User: The target is a FERM domain-containing protein: MTRTETLRVQRYLREKFGNEDFNVKERRPSDGTAEVLLDDEFIGVVYRDEDDGEVSFAFHMTILDMDLPSTS

The starting antibody Fv, numbered sequentially along each chain, is: VH: QVQLQQSGAELVKPGASVKISCKASGYTFILVVDNWVKQRPGKGLEWIGQIIDVFDKANYNGKFKGKATLTADKSSSTAYMQFSSLTSEDSAVYFCARDELSRLVDEHYWGQGTTLTVSS VL: DIQMTQTTSSLSASLGDRVSISCRASQDVGKYLNWYQQKPDGTVKLLIHYASNLQSGVPSRFSGSGFGTDYSLTITNLEQEDIATYFCQQDYAFPYTFGAGTKLEIK

Predicted structure:
């Protein structure tokens, strides 16, 4: 992902979720991945997918069992 | 301190196929990227490709497209590289190199290598 | 493909020395440049990522520098355990490519 793409994805997430504490951090241009942080905590990844000339950005968040709150 | 464990040495005949595994113990990660690297004696290191497990996406060096197939099994934390139509040019040591990313971990490890010998 | 050139194939130095290993890319790689150490037993580890970022557990006597096409790895206060071959590698663009390596020997 380019720096420009990274900043645009960051703005989208901040606006969509109403939260200015989303940060999107580049990994490297080659593999199309970026890290997503919330309150400086890594929560997921964005992948730049290009299929049939169409560009999209997949956001994947893995919720770890250890991070799930208790039901009480 | 987690070591990547690669499968053992392989001695095979020309034209055979082989599947090399790369396994880590224990953790659940948000992102795992496994890169595969070839090293022949007296030659440098060649990047074969990578697999990005969460997106099930493999990226290949064009030199190895059609030769190598990269897969991952998230449930076992194991990546695989399968070679087909082996020749003596494929005799080498093969490494997996893994990026592991979670909330608490940002680490990079190499396996100890797997020696492949293709003998006529 | 981006060519990575390590012009020095072999380097001999004394314990306690400072040594530098050069790596040149055939095009600007934007500091997406890594350094690896391969010990004589064949084991490999990452020392430096993104030109200058020291990996966890790597001694602070290792450092990396450079930008654009020209990069270097510096080892200060050379120790016996530093006998190894050192590779640069770019991860800016596919295919990822490595330098041919620089073998460090202690005389």
């Amino acid at each position: 992902m380019t720096r420009t793409e990274t900043l645009r994805v960051q703005r989208y997430l901040r606006e969509k979720f109403g939260n200015e504490d989303f940060n999107v951090k580049e990994r490297r241009p080659s593999d199309g991945t970026a890290e997503v942080l919330l309150d400086d905590e890594f929560i997921g990844v964005v992948y730049r997918d290009e299929d049939d000339g169409e560009v999209s950005f997949a956001f994947h968040m893995t919720i770890l069992d250890m991070d799930l709150p208790s039901t009480s | 301190q987690v070591q990547l464990q690669q499968s053992g040495a392989e001695l095979v005949k020309p034209g055979a196929s082989v599947k090399i595994s790369c396994k880590a113990s224990g953790y659940t990660f948000i992102l795992v990227v496994d890169n595969w690297v070839k090293q022949r004696p007296g030659k440098g290191l060649e990047w074969i490709g990578q697999i990005i497990d969460v997106f099930d996406k493999a990226n290949y060096n064009g030199k190895f497209k059609g030769k190598a197939t990269l897969t991952a099994d998230k449930s076992s934390s194991t990546a695989y590289m399968q070679f087909s139509s082996l020749t003596s040019e494929d005799s080498a040591v093969y490494f997996c190199a893994r990026d592991e990313l979670s909330r608490l971990v940002d680490e990079h490890y190499w396996g100890q290598g797997t020696t492949l010998t293709v003998s006529s | 493909d981006i060519q990575m050139t390590q012009t020095t194939s072999s380097l001999s130095a004394s314990l306690g020395d400072r040594v530098s290993i050069s790596c040149r890319a055939s095009q600007d790689v934007g500091k997406y440049l890594n350094w690896y150490q391969q010990k004589p037993d064949g084991t490999v580890k990452l020392l430096i990522h993104y030109a200058s970022n020291l990996q966890s557990g790597v001694p602070s006597r290792f450092s990396g520098s450079g930008f654009g096409t020209d990069y270097s790895l510096t080892i200060t206060n050379l120790e016996q355990e530093d006998i190894a071959t050192y590779f640069c590698q770019q991860d800016y663009a596919f295919p990822y490519t490595f330098g041919a390596g620089t073998k460090l020997e202690i005389k």

Expert: Every structure and outcome here is a computed prediction, with nothing measured in a lab.

User: What does heavy-chain D99R with light-chain Y96N do?

Expert: This mutant is expected to be a far weaker binder than the starting design, which remains the reference. Heavy-chain Asp99 forms a salt bridge with target Arg28, and light-chain Tyr96 hydrogen-bonds to target Ser30. Arginine could turn that attraction into repulsion, and asparagine may be too short to reach, but the mutant cannot be placed reliably enough to check.

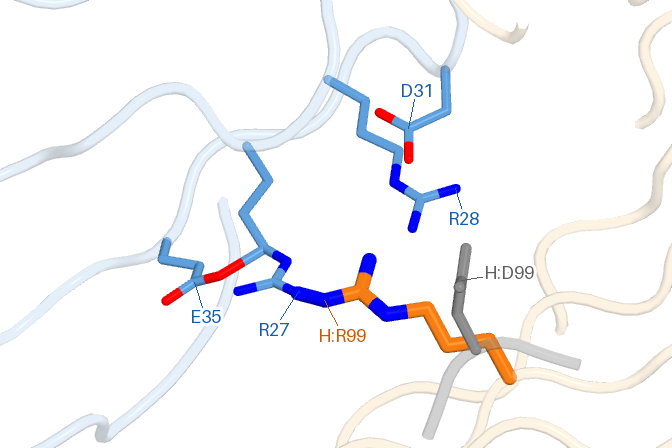
Heavy-chain D99R, with the old side chain gray, the new one orange and target Arg27, Arg28, Asp31 and Glu35 blue. In every panel, a dashed line is a polar contact in that particular model; the text goes by what most predictions agree on, which may be fewer bonds.

User: What about heavy-chain I30N with light-chain Y92D?

Expert: Predicted binding is about the same, so neither is kept. Heavy-chain Asn30 retains isoleucine's contacts with target Phe42, Gly44 and Thr62, loses Ile43 and adds a hydrogen bond to the Thr62 backbone. Light-chain Asp92 only grazes target Pro29, where tyrosine rested. The gains and losses may cancel.

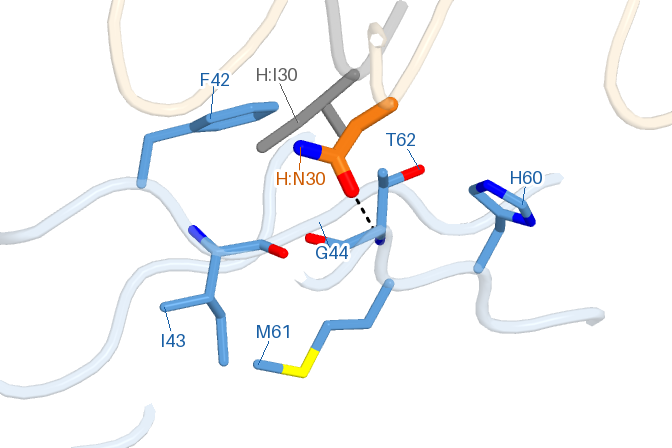
Heavy-chain I30N near target Phe42, Ile43, Gly44 and Thr62.

User: And heavy-chain D99G/L101I?

Expert: A weaker binder is expected, and the reference stands. Gly99 gives up the salt bridge to target Arg28, while residue 101 moves from target Glu35 and Phe42 to Arg27 and Val45. The missing charge pair is a plausible cause, though glycine could also loosen the loop.

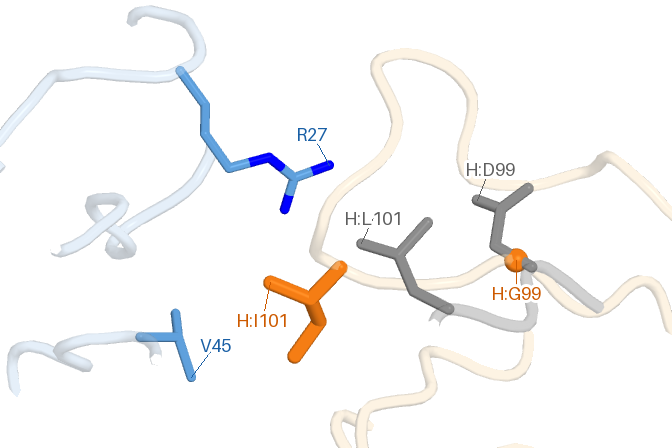
Heavy-chain D99G/L101I near target Arg27 and Val45, with the old binder overlaid on the new pose.

User: How does heavy-chain L31Y/R103S fare?

Expert: It is expected to be a stronger binder and becomes the reference. Leu31 lay against target Arg27 and Val45. Tyr31 instead contacts target Phe42, Val45, His60 and Thr62, and hydrogen-bonds to the backbones and side chains of His60 and Thr62. A ring with a polar tip seems to suit this partly greasy, partly polar patch. Ser103 trades arginine's salt bridges with target Glu41 and Asp67 for hydrogen bonds to Glu35. Either mutation, or both, could supply the gain.

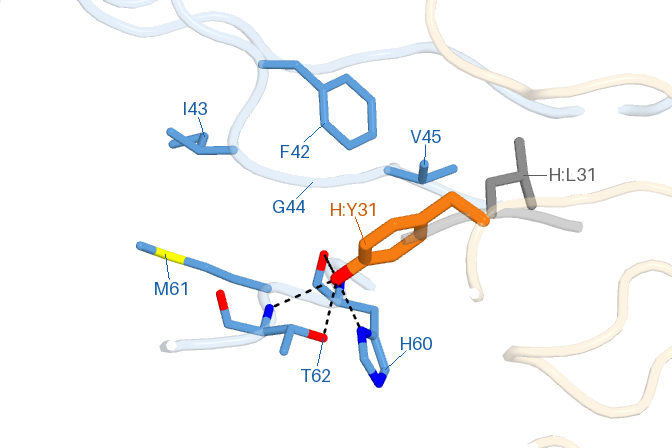
Heavy-chain L31Y among target Phe42, Val45, His60 and Thr62.

User: What happens with heavy-chain F29L and light-chain Y92T?

Expert: Expected binding hardly changes, and the reference stays. The smaller side chains lose the ring contacts of heavy-chain Phe29 with target Phe42 and of light-chain Tyr92 with target Pro29. Heavy-chain Tyr31 also sheds some hydrogen bonds. New contacts, including a salt bridge from heavy-chain Asp99 to target Arg27, may compensate.

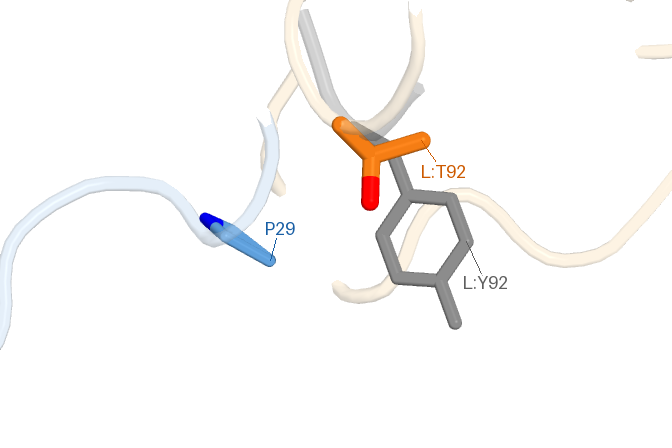
Light-chain Y92T beside target Pro29.

User: What about heavy-chain Y31F/S103P?

Expert: The prediction is a weaker binder, so both are dropped. Lacking the hydroxyl, Phe31 loses the hydrogen bonds to target His60 and Thr62 and shifts toward Arg27 and Thr33. Pro103 has neither a backbone NH nor a hydroxyl, so serine's bonds to target Glu35 disappear too. Both losses could matter.

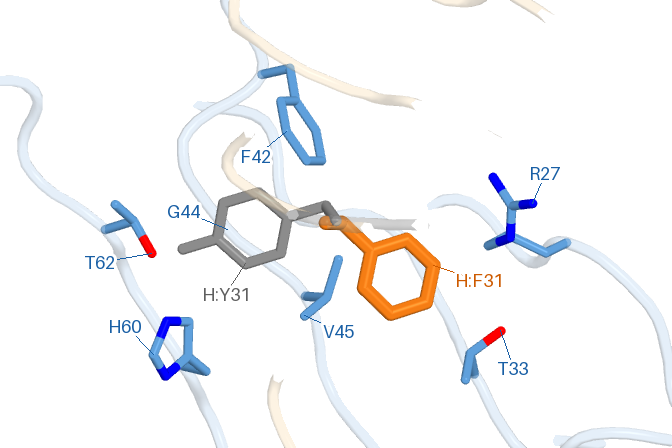
Heavy-chain Y31F with target Arg27, Thr33, Val45, His60 and Thr62.

User: And heavy-chain L101P with light-chain A93I?

Expert: This pair is expected to give a weaker binder and is not kept. Heavy-chain Leu101 sits on target Val45, whereas proline contacts Phe42, and the neighbouring loop contacts rearrange. Light-chain residue 93 only brushes target Ser30 in either form, but light-chain Asp91 loses its backbone hydrogen bond to that serine. Proline's restricted backbone may fit the heavy-chain loop poorly.

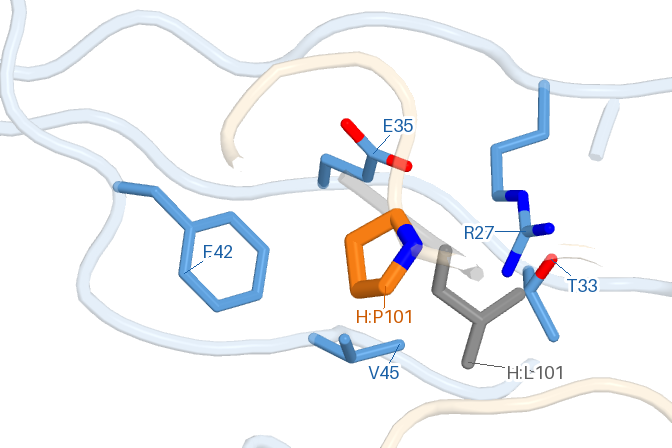
Heavy-chain L101P near target Glu35, Phe42 and Val45.

User: What comes of heavy-chain S103E with light-chain D91P?

Expert: Binding is predicted to be weaker, leaving the reference in place. Heavy-chain Glu103 gains a salt bridge to target Lys25 but puts a negative charge beside Glu35, which serine's hydroxyl had bonded. Light-chain Pro91 still touches target Arg28, yet loses aspartate's salt bridge to it and the backbone bond to Ser30. These costs apparently outweigh the new charge pair.

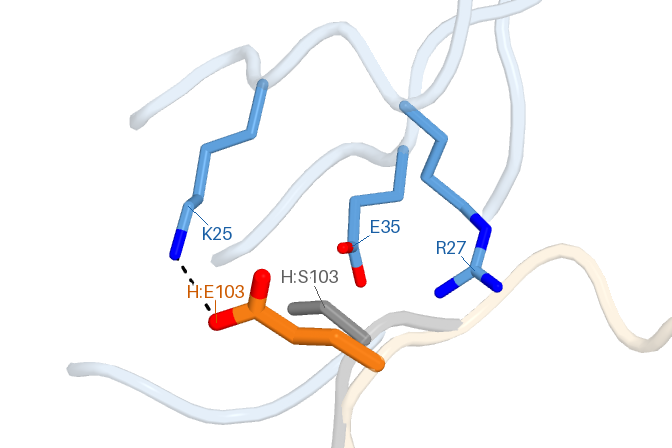
Heavy-chain S103E with target Lys25, Arg27 and Glu35.

User: How about heavy-chain Y31F/Q50N?

Expert: It is expected to be a weaker binder and is set aside. This time Phe31 stays in tyrosine's patch, but without the hydrogen bonds to target His60 and Thr62. Gln50 only skimmed target Asp31, and Asn50 makes no lasting contact. That points toward the missing hydroxyl, although Q50N could contribute indirectly.

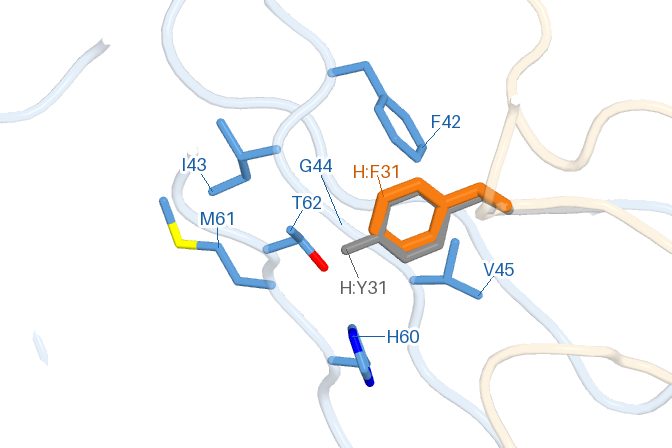
Heavy-chain Y31F among target Phe42, Gly44, Val45, His60 and Thr62.

User: What does heavy-chain E100S with light-chain A93S do?

Expert: A stronger binder is expected, and this mutant becomes the reference. Direct contacts do not explain why: before and after, heavy-chain residue 100 only grazes target Arg27, as light-chain residue 93 does target Ser30. Heavy-chain Ser102 gains a backbone hydrogen bond to target Arg27, so the loop may settle more favorably.

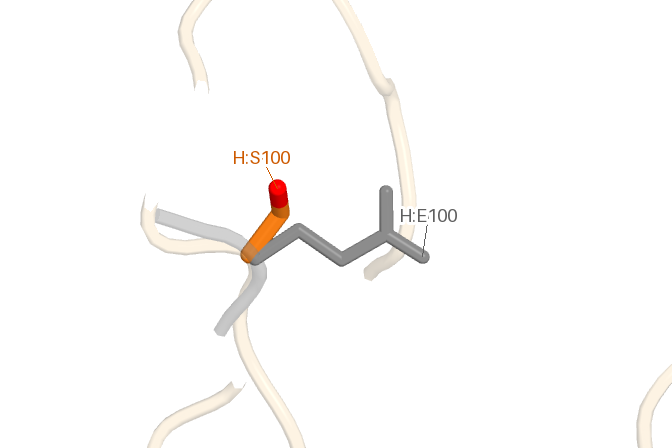
Heavy-chain E100S, with no target residue near enough to draw.

User: And heavy-chain F29L with light-chain Y92D?

Expert: The mutant is predicted to be a weaker binder, so neither carries forward. The ring contacts with target Phe42 and Pro29 are lost, along with the bond from heavy-chain Ser102 to target Arg27. Each mutation appeared earlier in a neutral pair, so the cost may depend on their combination or on the changed reference.

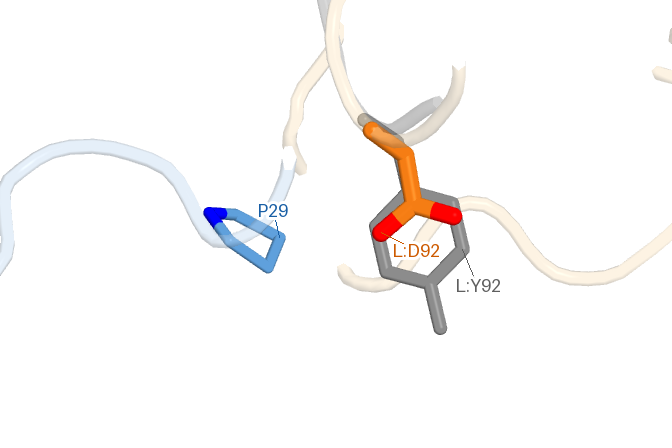
Light-chain Y92D beside target Pro29.

User: What about heavy-chain F55V with light-chain Y96F?

Expert: Expected binding is weaker, and the reference holds. Heavy-chain Phe55 spans target Val45, Tyr47, Ala58 and His60, while valine reaches only Tyr47 and His60. Heavy-chain Tyr31 also loses its hold on that histidine, suggesting that the rings support each other. Light-chain Phe96 lacks the hydroxyl that bonded target Ser30.

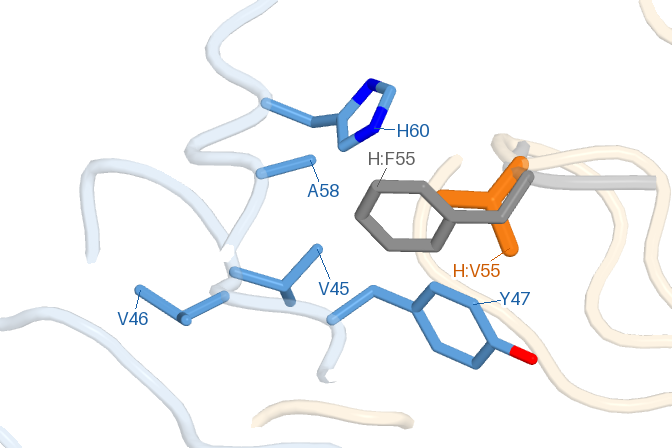
Heavy-chain F55V against target Val45, Tyr47, Ala58 and His60.

User: How does heavy-chain S102D/S103W fare?

Expert: It is expected to be a far weaker binder and is discarded. Both serines hydrogen-bond to target Glu35. Asp102 instead brings a like charge close to it and loses the backbone bond to target Arg27, while bulky Trp103 makes little contact. Heavy-chain Leu104 also leaves target Glu41 and Phe42. This acidic spot seems to prefer small, neutral hydrogen-bond donors.

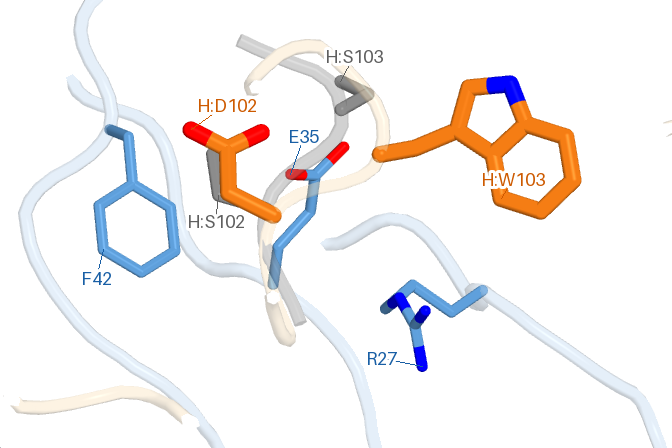
Heavy-chain S102D/S103W with target Arg27, Glu35 and Phe42.

User: And heavy-chain K57W/L104R?

Expert: A weaker binder is predicted, so the reference is unchanged. Trp57 keeps lysine's contact with target Tyr47 but loses the salt bridge to Asp49. Arg104 retains leucine's contacts with target Leu37 and Phe42 and pairs with Asp40, yet sits near positively charged Lys25. Heavy-chain Ile52 also loses contact with target Thr33 and Tyr47. The new salt bridge seems too little to offset all this.

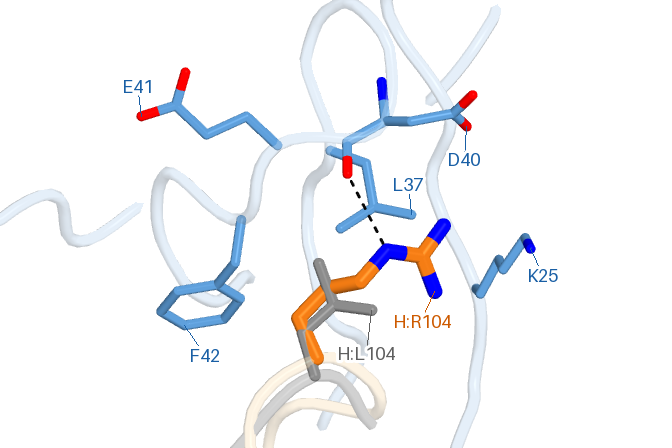
Heavy-chain L104R among target Lys25, Leu37, Asp40, Glu41 and Phe42.

User: What happens with light-chain K31I/Y92D?

Expert: It is expected to bind about as well as the reference and is not adopted. Light-chain residue 31 has no stable target contact as lysine or isoleucine. Asp92 gives up tyrosine's packing against target Pro29, while light-chain Tyr50 gains a hydrogen bond to the backbone of target Arg27. The ring at 92 appears dispensable in this setting.

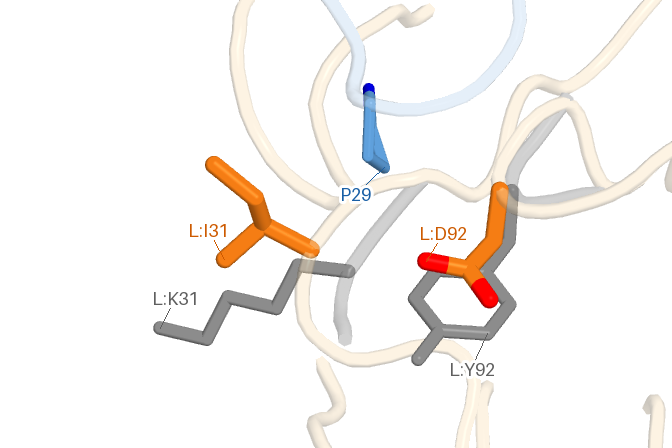
Light-chain K31I/Y92D with target Pro29.

User: What about heavy-chain I52A with light-chain Y32T?

Expert: The prediction is a far weaker binder, and neither is kept. Heavy-chain Ile52 rests on target Thr33 and Tyr47, and light-chain Tyr32 on target Pro29. Their smaller replacements scarcely reach the target, and heavy-chain Ser102 loses its bond to target Arg27. Removing bulk from both chains probably leaves gaps in the interface.

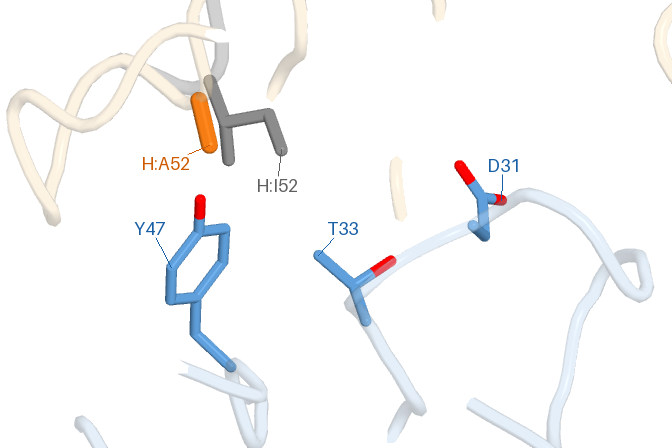
Heavy-chain I52A near target Asp31, Thr33 and Tyr47.

User: Which design is best overall, and what does this target want?

Expert: The best carries heavy-chain L31Y/E100S/R103S and light-chain A93S. It is expected to be a far stronger binder than the start, with moderate confidence in its modelled interface. Its sequence is: VH: QVQLQQSGAELVKPGASVKISCKASGYTFIYVVDNWVKQRPGKGLEWIGQIIDVFDKANYNGKFKGKATLTADKSSSTAYMQFSSLTSEDSAVYFCARDSLSSLVDEHYWGQGTTLTVSS VL: DIQMTQTTSSLSASLGDRVSISCRASQDVGKYLNWYQQKPDGTVKLLIHYASNLQSGVPSRFSGSGFGTDYSLTITNLEQEDIATYFCQQDYSFPYTFGAGTKLEIK

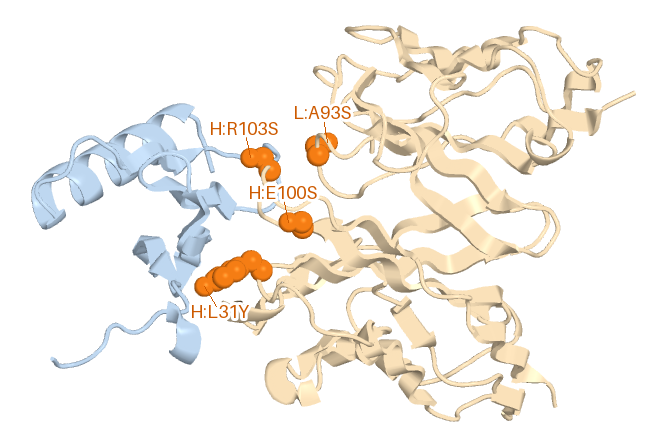
The final complex, with the target pale blue, the binder pale orange and side chains that differ from the start as orange spheres.

Since the mutations came in pairs, preferences at single positions are inferences. On the target's strands, the predictions favor heavy-chain Tyr31, whose ring meets target Phe42 and Val45 while its hydroxyl reaches His60 and Thr62. They also favor substantial hydrophobic side chains at heavy-chain 52, 55, 101 and 104, and small hydrogen-bond donors at heavy-chain 102 and 103, facing target Glu35. Heavy-chain Lys57 complements target Asp49.

At the target's loop, they favor aspartates at heavy-chain 99 and light-chain 91 for target Arg28, light-chain Tyr32 against target Pro29, and the light-chain Tyr96 hydroxyl for target Ser30. Serines at heavy-chain 100 and light-chain 93 are favored together despite little direct contact, while light-chain 31 and 92 look more tolerant.

The predictions argue against like charges beside target Arg28 or Glu35, prolines in the contacting loops, shrinking the central packing residues, and removing hydroxyls that have hydrogen-bond partners.